Our target is a DUF3368 domain-containing protein from unclassified Betaproteobacteria, possibly one domain of a longer chain. The site is mostly helices and loops, with a stretch rich in arginine and several nonpolar side chains nearby.

Here is the target: MAEERLVISDASPLIGLAAAHGFKLLRRLFSVVSVTPEVRGEVLADEKLPGAPQLRAALRARWIRVLRGKWPEPEFSRLGEGEASILRAVANLGGDTIVILDDEAVRREAVRLRIAVTGTLGILAVARRRSLIPAVRPHLARLVEHGFYFSQDFARELLRSVGEE

And here is our starting binder, a nanobody: EVQLVESGGGQVETGGSLRLSCQASGSIFGLLSMAWFRQRPGKEREFVATILSFSSSTTYGSSVKGRFTISRDNAKSTVYLQMNSLKPEDTAVYYCYAKLLGLSSWGQGTQVTVSS

In silico complex, binder last:
Amino acid sequence: MAEERLVISDASPLIGLAAAHGFKLLRRLFSVVSVTPEVRGEVLADEKLPGAPQLRAALRARWIRVLRGKWPEPEFSRLGEGEASILRAVANLGGDTIVILDDEAVRREAVRLRIAVTGTLGILAVARRRSLIPAVRPHLARLVEHGFYFSQDFARELLRSVGEE
Amino acid sequence: EVQLVESGGGQVETGGSLRLSCQASGSIFGLLSMAWFRQRPGKEREFVATILSFSSSTTYGSSVKGRFTISRDNAKSTVYLQMNSLKPEDTAVYYCYAKLLGLSSWGQGTQVTVSS
Repeated sequence: MAEERLVISDASPLIGLAAAHGFKLLRRLFSVVSVTPEVRGEVLADEKLPGAPQLRAALRARWIRVLRGKWPEPEFSRLGEGEASILRAVANLGGDTIVILDDEAVRREAVRLRIAVTGTLGILAVARRRSLIPAVRPHLARLVEHGFYFSQDFARELLRSVGEE
Repeated sequence: EVQLVESGGGQVETGGSLRLSCQASGSIFGLLSMAWFRQRPGKEREFVATILSFSSSTTYGSSVKGRFTISRDNAKSTVYLQMNSLKPEDTAVYYCYAKLLGLSSWGQGTQVTVSS
């Protein structure tokens, strides 16, 4: 049996990867991904947003799992419920954990806490470097079409990091 | 595996300035969110500053905000920490830090000593 690393995703990366036609990259990169009950509720709350059908299918196939446990601490008064639930889970479960988060303030907090962190665009970059997708640019285009927002400098640096300019 | 090498430490008088550099090896630098931590004698490492990959968004520890500036140059695979208005309490070993998807690195540290 291979070692299992705990990989916990926030709602925005699930929605973003679904919109970008990259949702299954999570399975290919990590085999099993976890969500907190708060994040599950957030993704499933709006059937019209990308991600709800994909999350339900992944839950049925058991490659996305809902973490069990209730952790009221640590308190993260400046974070949303989903994001706070993720950081609490890492704090209480410990171990070799990766969190997938898009909010920059929350990602900075994860780095401060020495938690391994990436986001939607980081997942696409890693997938490209591992040749799981032929290019990142089409996925970025889909994100823009679905209202995901990032600066031109951000996009340029991402493309440069994977050799697409 | 990412290797991180800090440089630029040294001795400086109170009120002075130093610029630390952290050179990263490997082709994944653009993917790395980077941070500086420091450790005073007998104390645990404490957060100093972070800069995210891609967006270059930054956050600072409260004791250094307004005096220190973190920046990155992806073409040179380097992160910088510009330290101004240095105080004796800034005396510490400064460590560069990165972690991404199974890659976790600390540099060896660079000593900063601020004399009265």

Numbering runs sequentially along each chain, without an antibody scheme. All the structures and effects on binding are computed, and none has been checked by experiment.

We begin in the binder's CDR1 with Ile28Val, which ranks lower than the starting design. Ile28 only grazes the target's Arg129, and with valine there is no reliable model of the complex. So faint a contact does little to explain the setback.

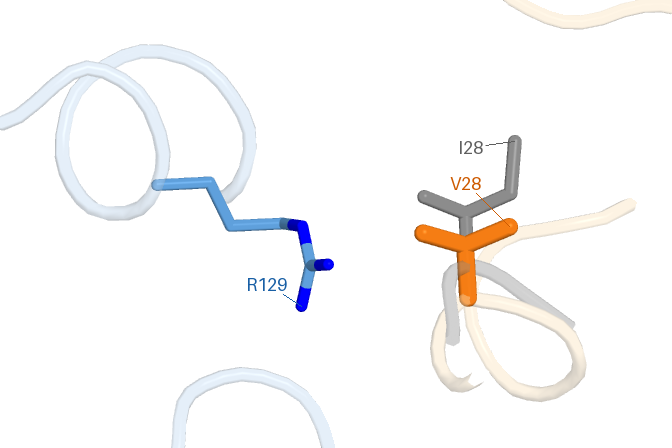
Ile28Val near Arg129, with the old side chain in gray, the new one in orange and target residues in blue. Dashes in these pictures mark polar contacts in a single prediction; only those that persist from model to model count as bonds in the text.

The next variant combines Phe54Tyr and Thr59Ile in CDR2, and the predicted effect is strongly negative. Phe54 lies against the target's Phe154, Glu157 and Leu158, while Thr59 hydrogen-bonds to its Arg108. No convincing pose emerges. Isoleucine cannot make that bond, but this variant does not separate the replacements.

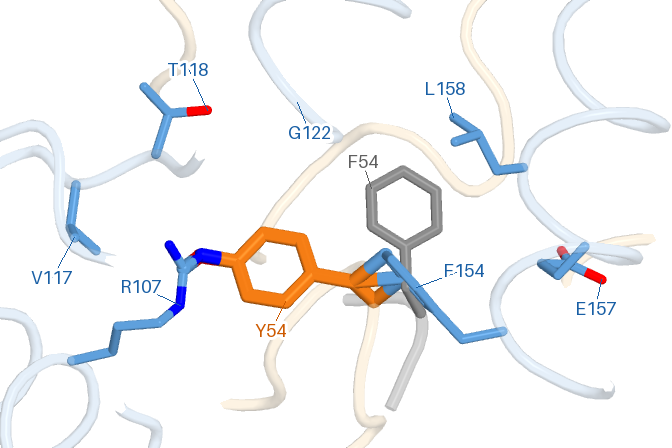
Phe54Tyr with target residues including Phe154, Glu157 and Leu158.

Ser33Asp, in CDR1, outperforms the starting design in silico. Serine scarcely reaches the target's Arg107 and Val111, whereas aspartate forms a salt bridge with the first and rests against the second. The binder's Leu31 also picks up the target's Ala125. Charge pairing is the likely benefit, and this variant becomes the running best.

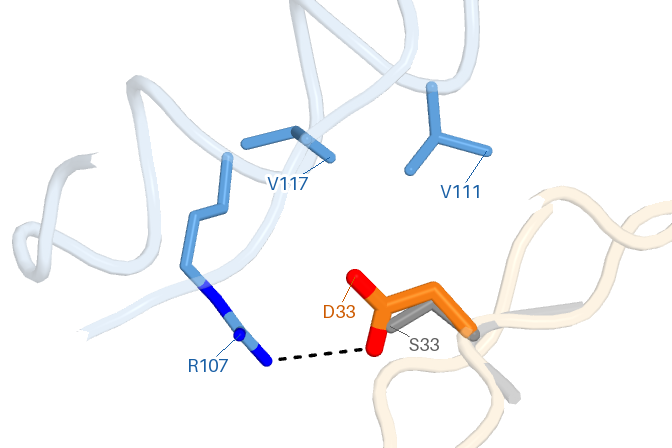
Ser33Asp with the target's Arg107, Val111 and Val117.

With Phe54Trp, the ranking is essentially unchanged. The larger ring keeps the target's Phe154 and trades Glu157 and Leu158 for Leu121. That looks like an even exchange, and we keep phenylalanine.

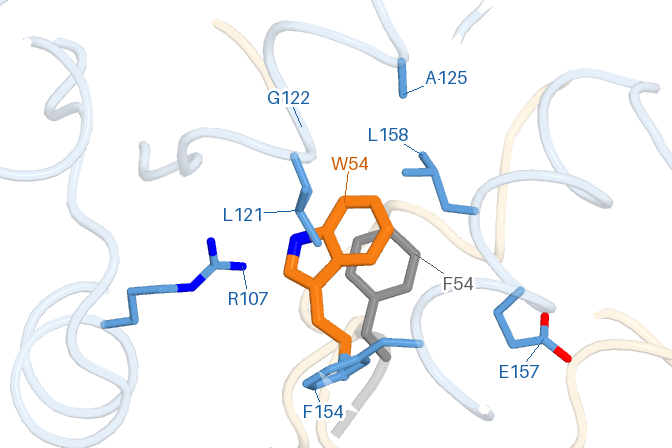
Phe54Trp with target residues including Leu121, Phe154 and Leu158.

Phe54Tyr on its own also ranks about level with the running best. Tyrosine sits against the target's Phe150 and Phe154 and hydrogen-bonds to the backbone of Tyr149 and Ser151. Meanwhile, the binder's Leu31 moves from Ala125 to Leu158, and its Asn74 loses a hydrogen bond to Glu157. We leave tyrosine behind, but its neutrality casts suspicion on Thr59Ile in the earlier pair, although that design lacked Asp33.

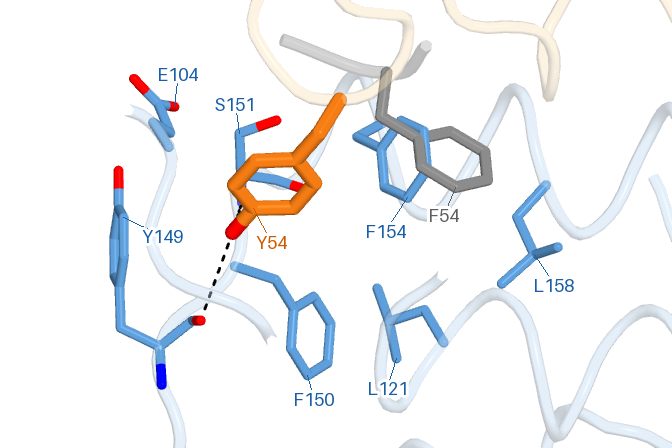
Phe54Tyr with target residues including Tyr149, Phe150, Ser151 and Phe154.

Together, Ser53Gly and Ser57Thr in CDR2 are expected to hurt. Position 53 loses a light touch on the target's Phe154, and position 57 switches its hydrogen bond from Arg108 to Glu104. The binder's Thr50 loses its packing against Arg108 and Val111, and Thr59 its packing against Arg108. The loop may be less well seated, through either replacement or both.

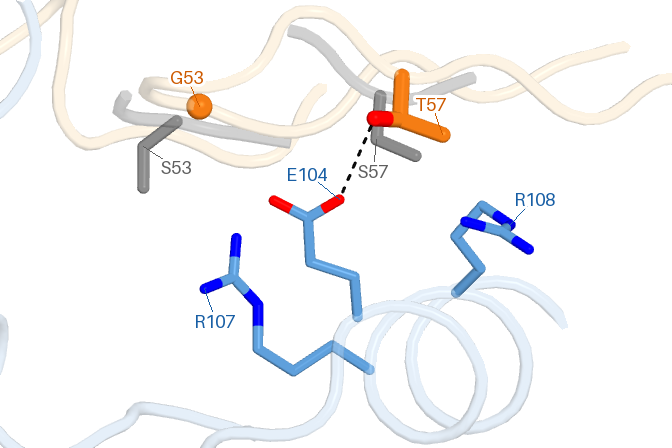
Ser57Thr and Ser53Gly with the target's Glu104, Arg107 and Arg108.

In CDR3, Tyr97Ala underperforms badly in silico. The tyrosine lies against the target's Arg114, and with alanine the complex cannot be modelled with confidence. An aromatic ring offers arginine a broad surface, which a methyl group probably cannot replace.

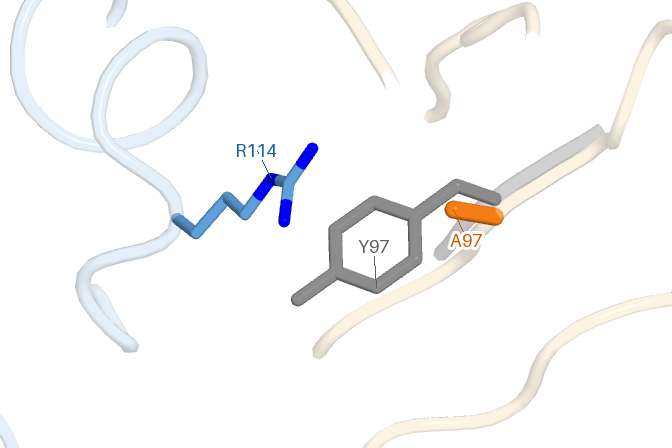
Tyr97Ala beside the target's Arg114.

Back in CDR2, Leu52Tyr with Thr58Gln ranks far lower. Leu52 nestles among the target's Glu104, Arg107 and Arg108, while Thr58 just brushes Arg108. The variant has no dependable pose. Crowding by tyrosine is plausible, but we cannot isolate it.

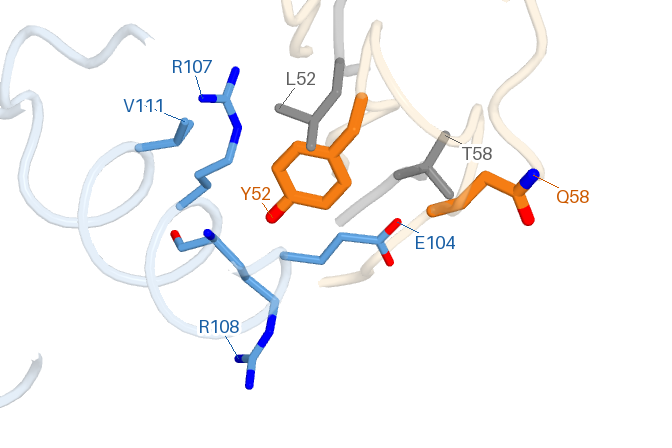
Leu52Tyr and Thr58Gln with the target's Glu104, Arg107, Arg108 and Val111.

For Leu101Tyr, in CDR3, the predicted effect is negative. Leucine contacts the target's Phe30 and Val126. Tyrosine keeps Val126 and leaves Phe30 for Gly122 and Ala125, while the binder's Thr50 loses Val111. The larger, more polar side chain may disturb the fit elsewhere.

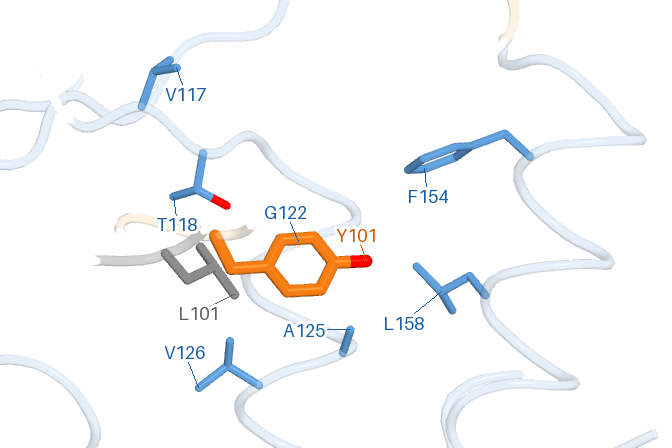
Leu101Tyr, with the old binder laid onto the new pose, near target residues including Gly122, Ala125 and Val126.

Asp33His is expected to hurt considerably. Aspartate pairs with the target's Arg107 and touches Val111, whereas histidine yields no trustworthy pose. It is bulkier and lacks the negative charge, so it probably makes a poor partner for that arginine.

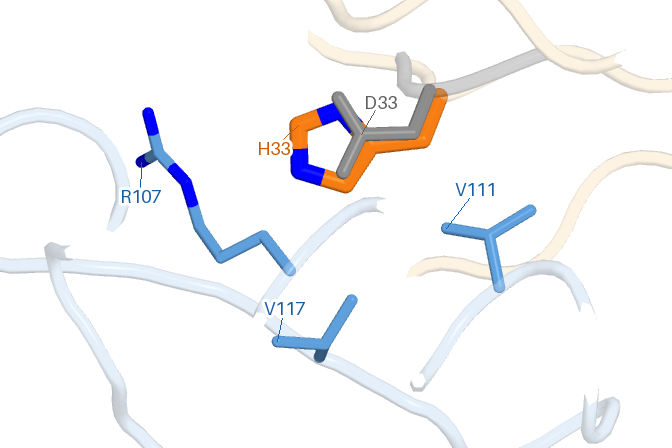
Asp33His with the target's Arg107, Val111 and Val117.

Thr58Tyr makes little predicted difference. A marginal contact with the target's Arg108 becomes a hydrogen bond from the binder's backbone, which needs no particular side chain. Position 58 seems to tolerate bulk without profiting from it, so threonine stays.

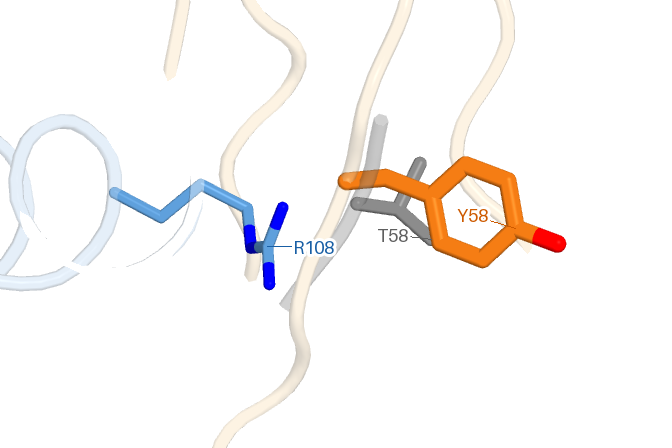
Thr58Tyr beside the target's Arg108.

Now take Phe54Gly in CDR2 with Leu100Tyr in CDR3, a variant that ranks far higher. Glycine gives up the ring's packing and only skims the target's Ser151, Asp153 and Phe154. Position 100 stays peripheral, shifting from Val126 toward Ala125 and Arg129.

The new packing comes from other binder residues: Leu31 gains Phe154 and Leu158, and Ser53 gains Phe154. Leu31 does lose Ala125, and Asn74 its hydrogen bond to Glu157. Removing the ring may let its neighbours settle closer, though neither replacement is tested alone. Both enter the running best.

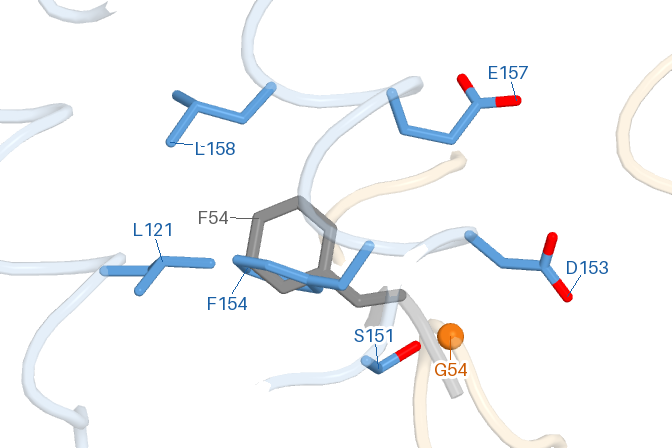
Phe54Gly with target residues including Ser151, Asp153, Phe154 and Leu158.

On this background, Leu101Tyr underperforms by a wide margin in silico. Leucine now touches the target's Thr118 and Val126, while tyrosine spreads across Gly122, Ala125, Val126 and Leu158. The binder's Gly102 gains a backbone hydrogen bond with Val117, but Tyr97 loses Arg114. As before, the ring's wider reach seems to cost packing elsewhere.

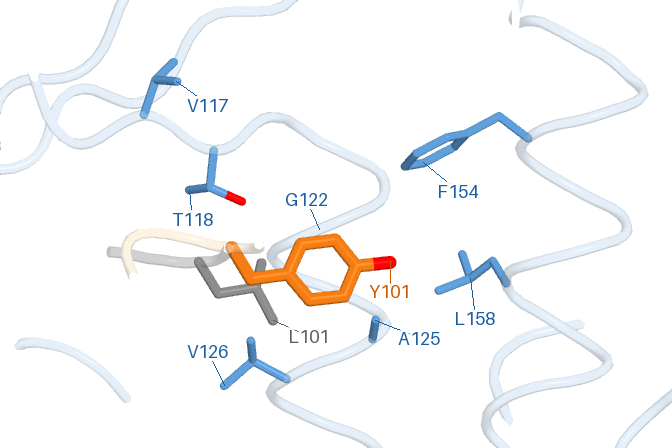
Leu101Tyr with target residues including Thr118, Gly122, Val126 and Leu158.

The predicted effect of Leu31Ile, in CDR1, is roughly neutral. Isoleucine keeps the target's Phe154 and Leu158 and lets go of Glu157. Preserving the hydrophobic contacts appears to be enough, and leucine stays.

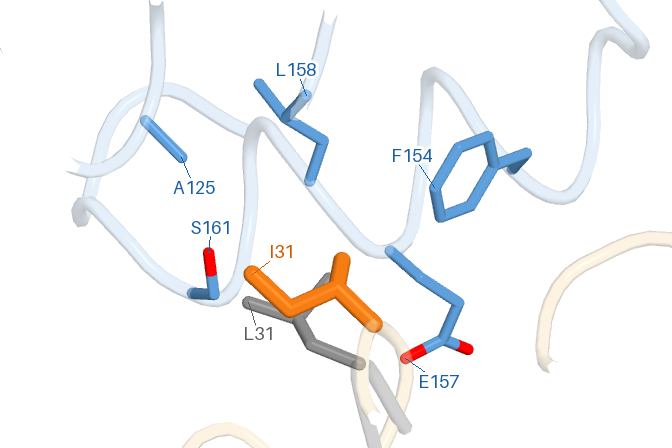
Leu31Ile with target residues including Phe154, Glu157 and Leu158.

Pairing Leu52Ile with Ser53Asp is expected to hurt severely. Leu52 fits among the target's Glu104, Arg107 and Arg108, and Ser53 rests on Phe154, but the variant has no credible pose. Branching nearer the backbone could spoil the first fit, or a charge beside an aromatic ring the second.

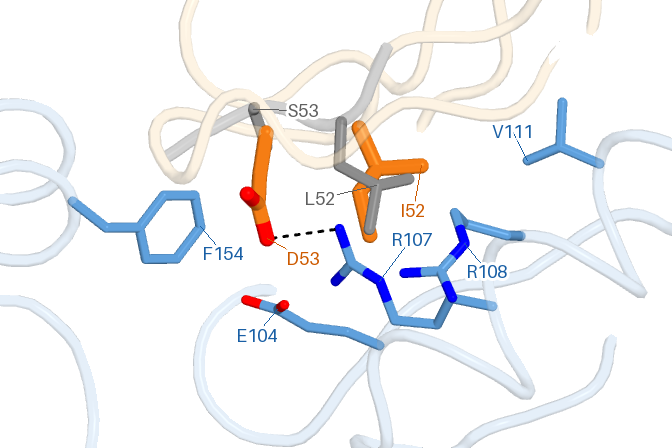
Leu52Ile and Ser53Asp with target residues including Glu104, Arg107, Arg108 and Phe154.

The reversion Asp33Ser ranks much lower. The salt bridge to the target's Arg107 disappears, and serine hardly reaches Val111. A hydrogen bond gained between the binder's Tyr97 and the backbone of Arg114 does not compensate. With histidine also unfavorable, the negative charge looks like what matters here.

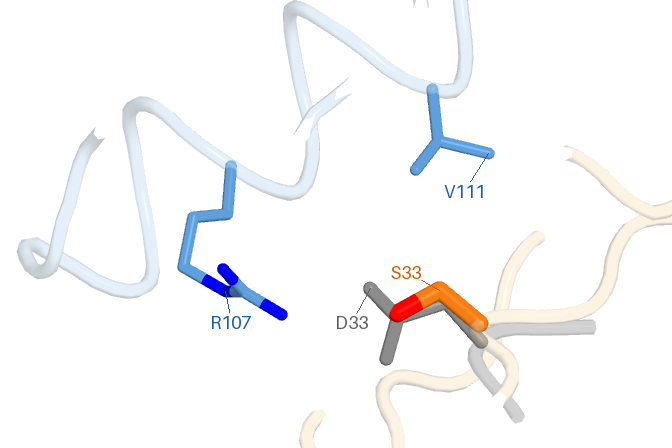
Asp33Ser with the target's Arg107 and Val111.

Lys99Val, in CDR3, is expected to help. Lysine runs along the target's Ile115 and Ala116, whereas valine sits against Val117. The binder's Gly102 gains a backbone-to-backbone hydrogen bond with Val117, Tyr97 gains Val111 and framework Phe37 gains Arg112, though Leu101 loses Thr118. A compact, uncharged side chain probably suits this nonpolar stretch amid arginines, and we keep it.

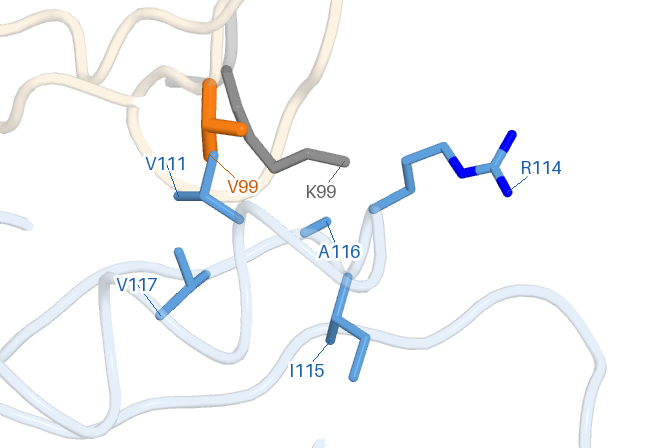
Lys99Val with the target's Val111, Arg114, Ile115, Ala116 and Val117.

The best design overall therefore carries Ser33Asp, Phe54Gly, Lys99Val and Leu100Tyr. It ranks far higher than the start, and its interface is predicted with confidence.

Here is its sequence: EVQLVESGGGQVETGGSLRLSCQASGSIFGLLDMAWFRQRPGKEREFVATILSGSSSTTYGSSVKGRFTISRDNAKSTVYLQMNSLKPEDTAVYYCYAVYLGLSSWGQGTQVTVSS

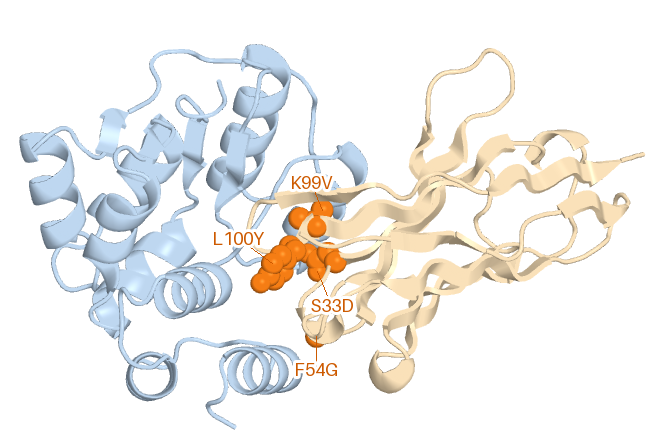
The final complex, with the target in pale blue, the binder in pale orange and side chains that differ from the start as orange spheres.

So what does this target want? The predictions favor a negative charge at binder position 33, facing the target's Arg107, and an aromatic ring at 97, against Arg114. In the model, the binder's framework residues Phe37, Phe47 and Trp106 add further cover for Arg112 and Arg114.

They favor aliphatic side chains on the nonpolar surfaces: leucine or isoleucine at binder position 31 for the target's Phe154 and Leu158, valine at 99 for Val117, and leucine at 101 for Val126.

In CDR2, they favor keeping Leu52 and the small hydroxyl residues at 53, 55, 57 and 59, which hydrogen-bond to the target's Glu104, Arg107 and Arg108, although that evidence comes from paired replacements and modelled contacts. Glycine at 54 is favored in company with tyrosine at 100.

What they advise against is losing the charge at 33, removing the ring at 97, shortening Ile28 to valine, or putting tyrosine at 101, where a wider reach comes with a poorer predicted result.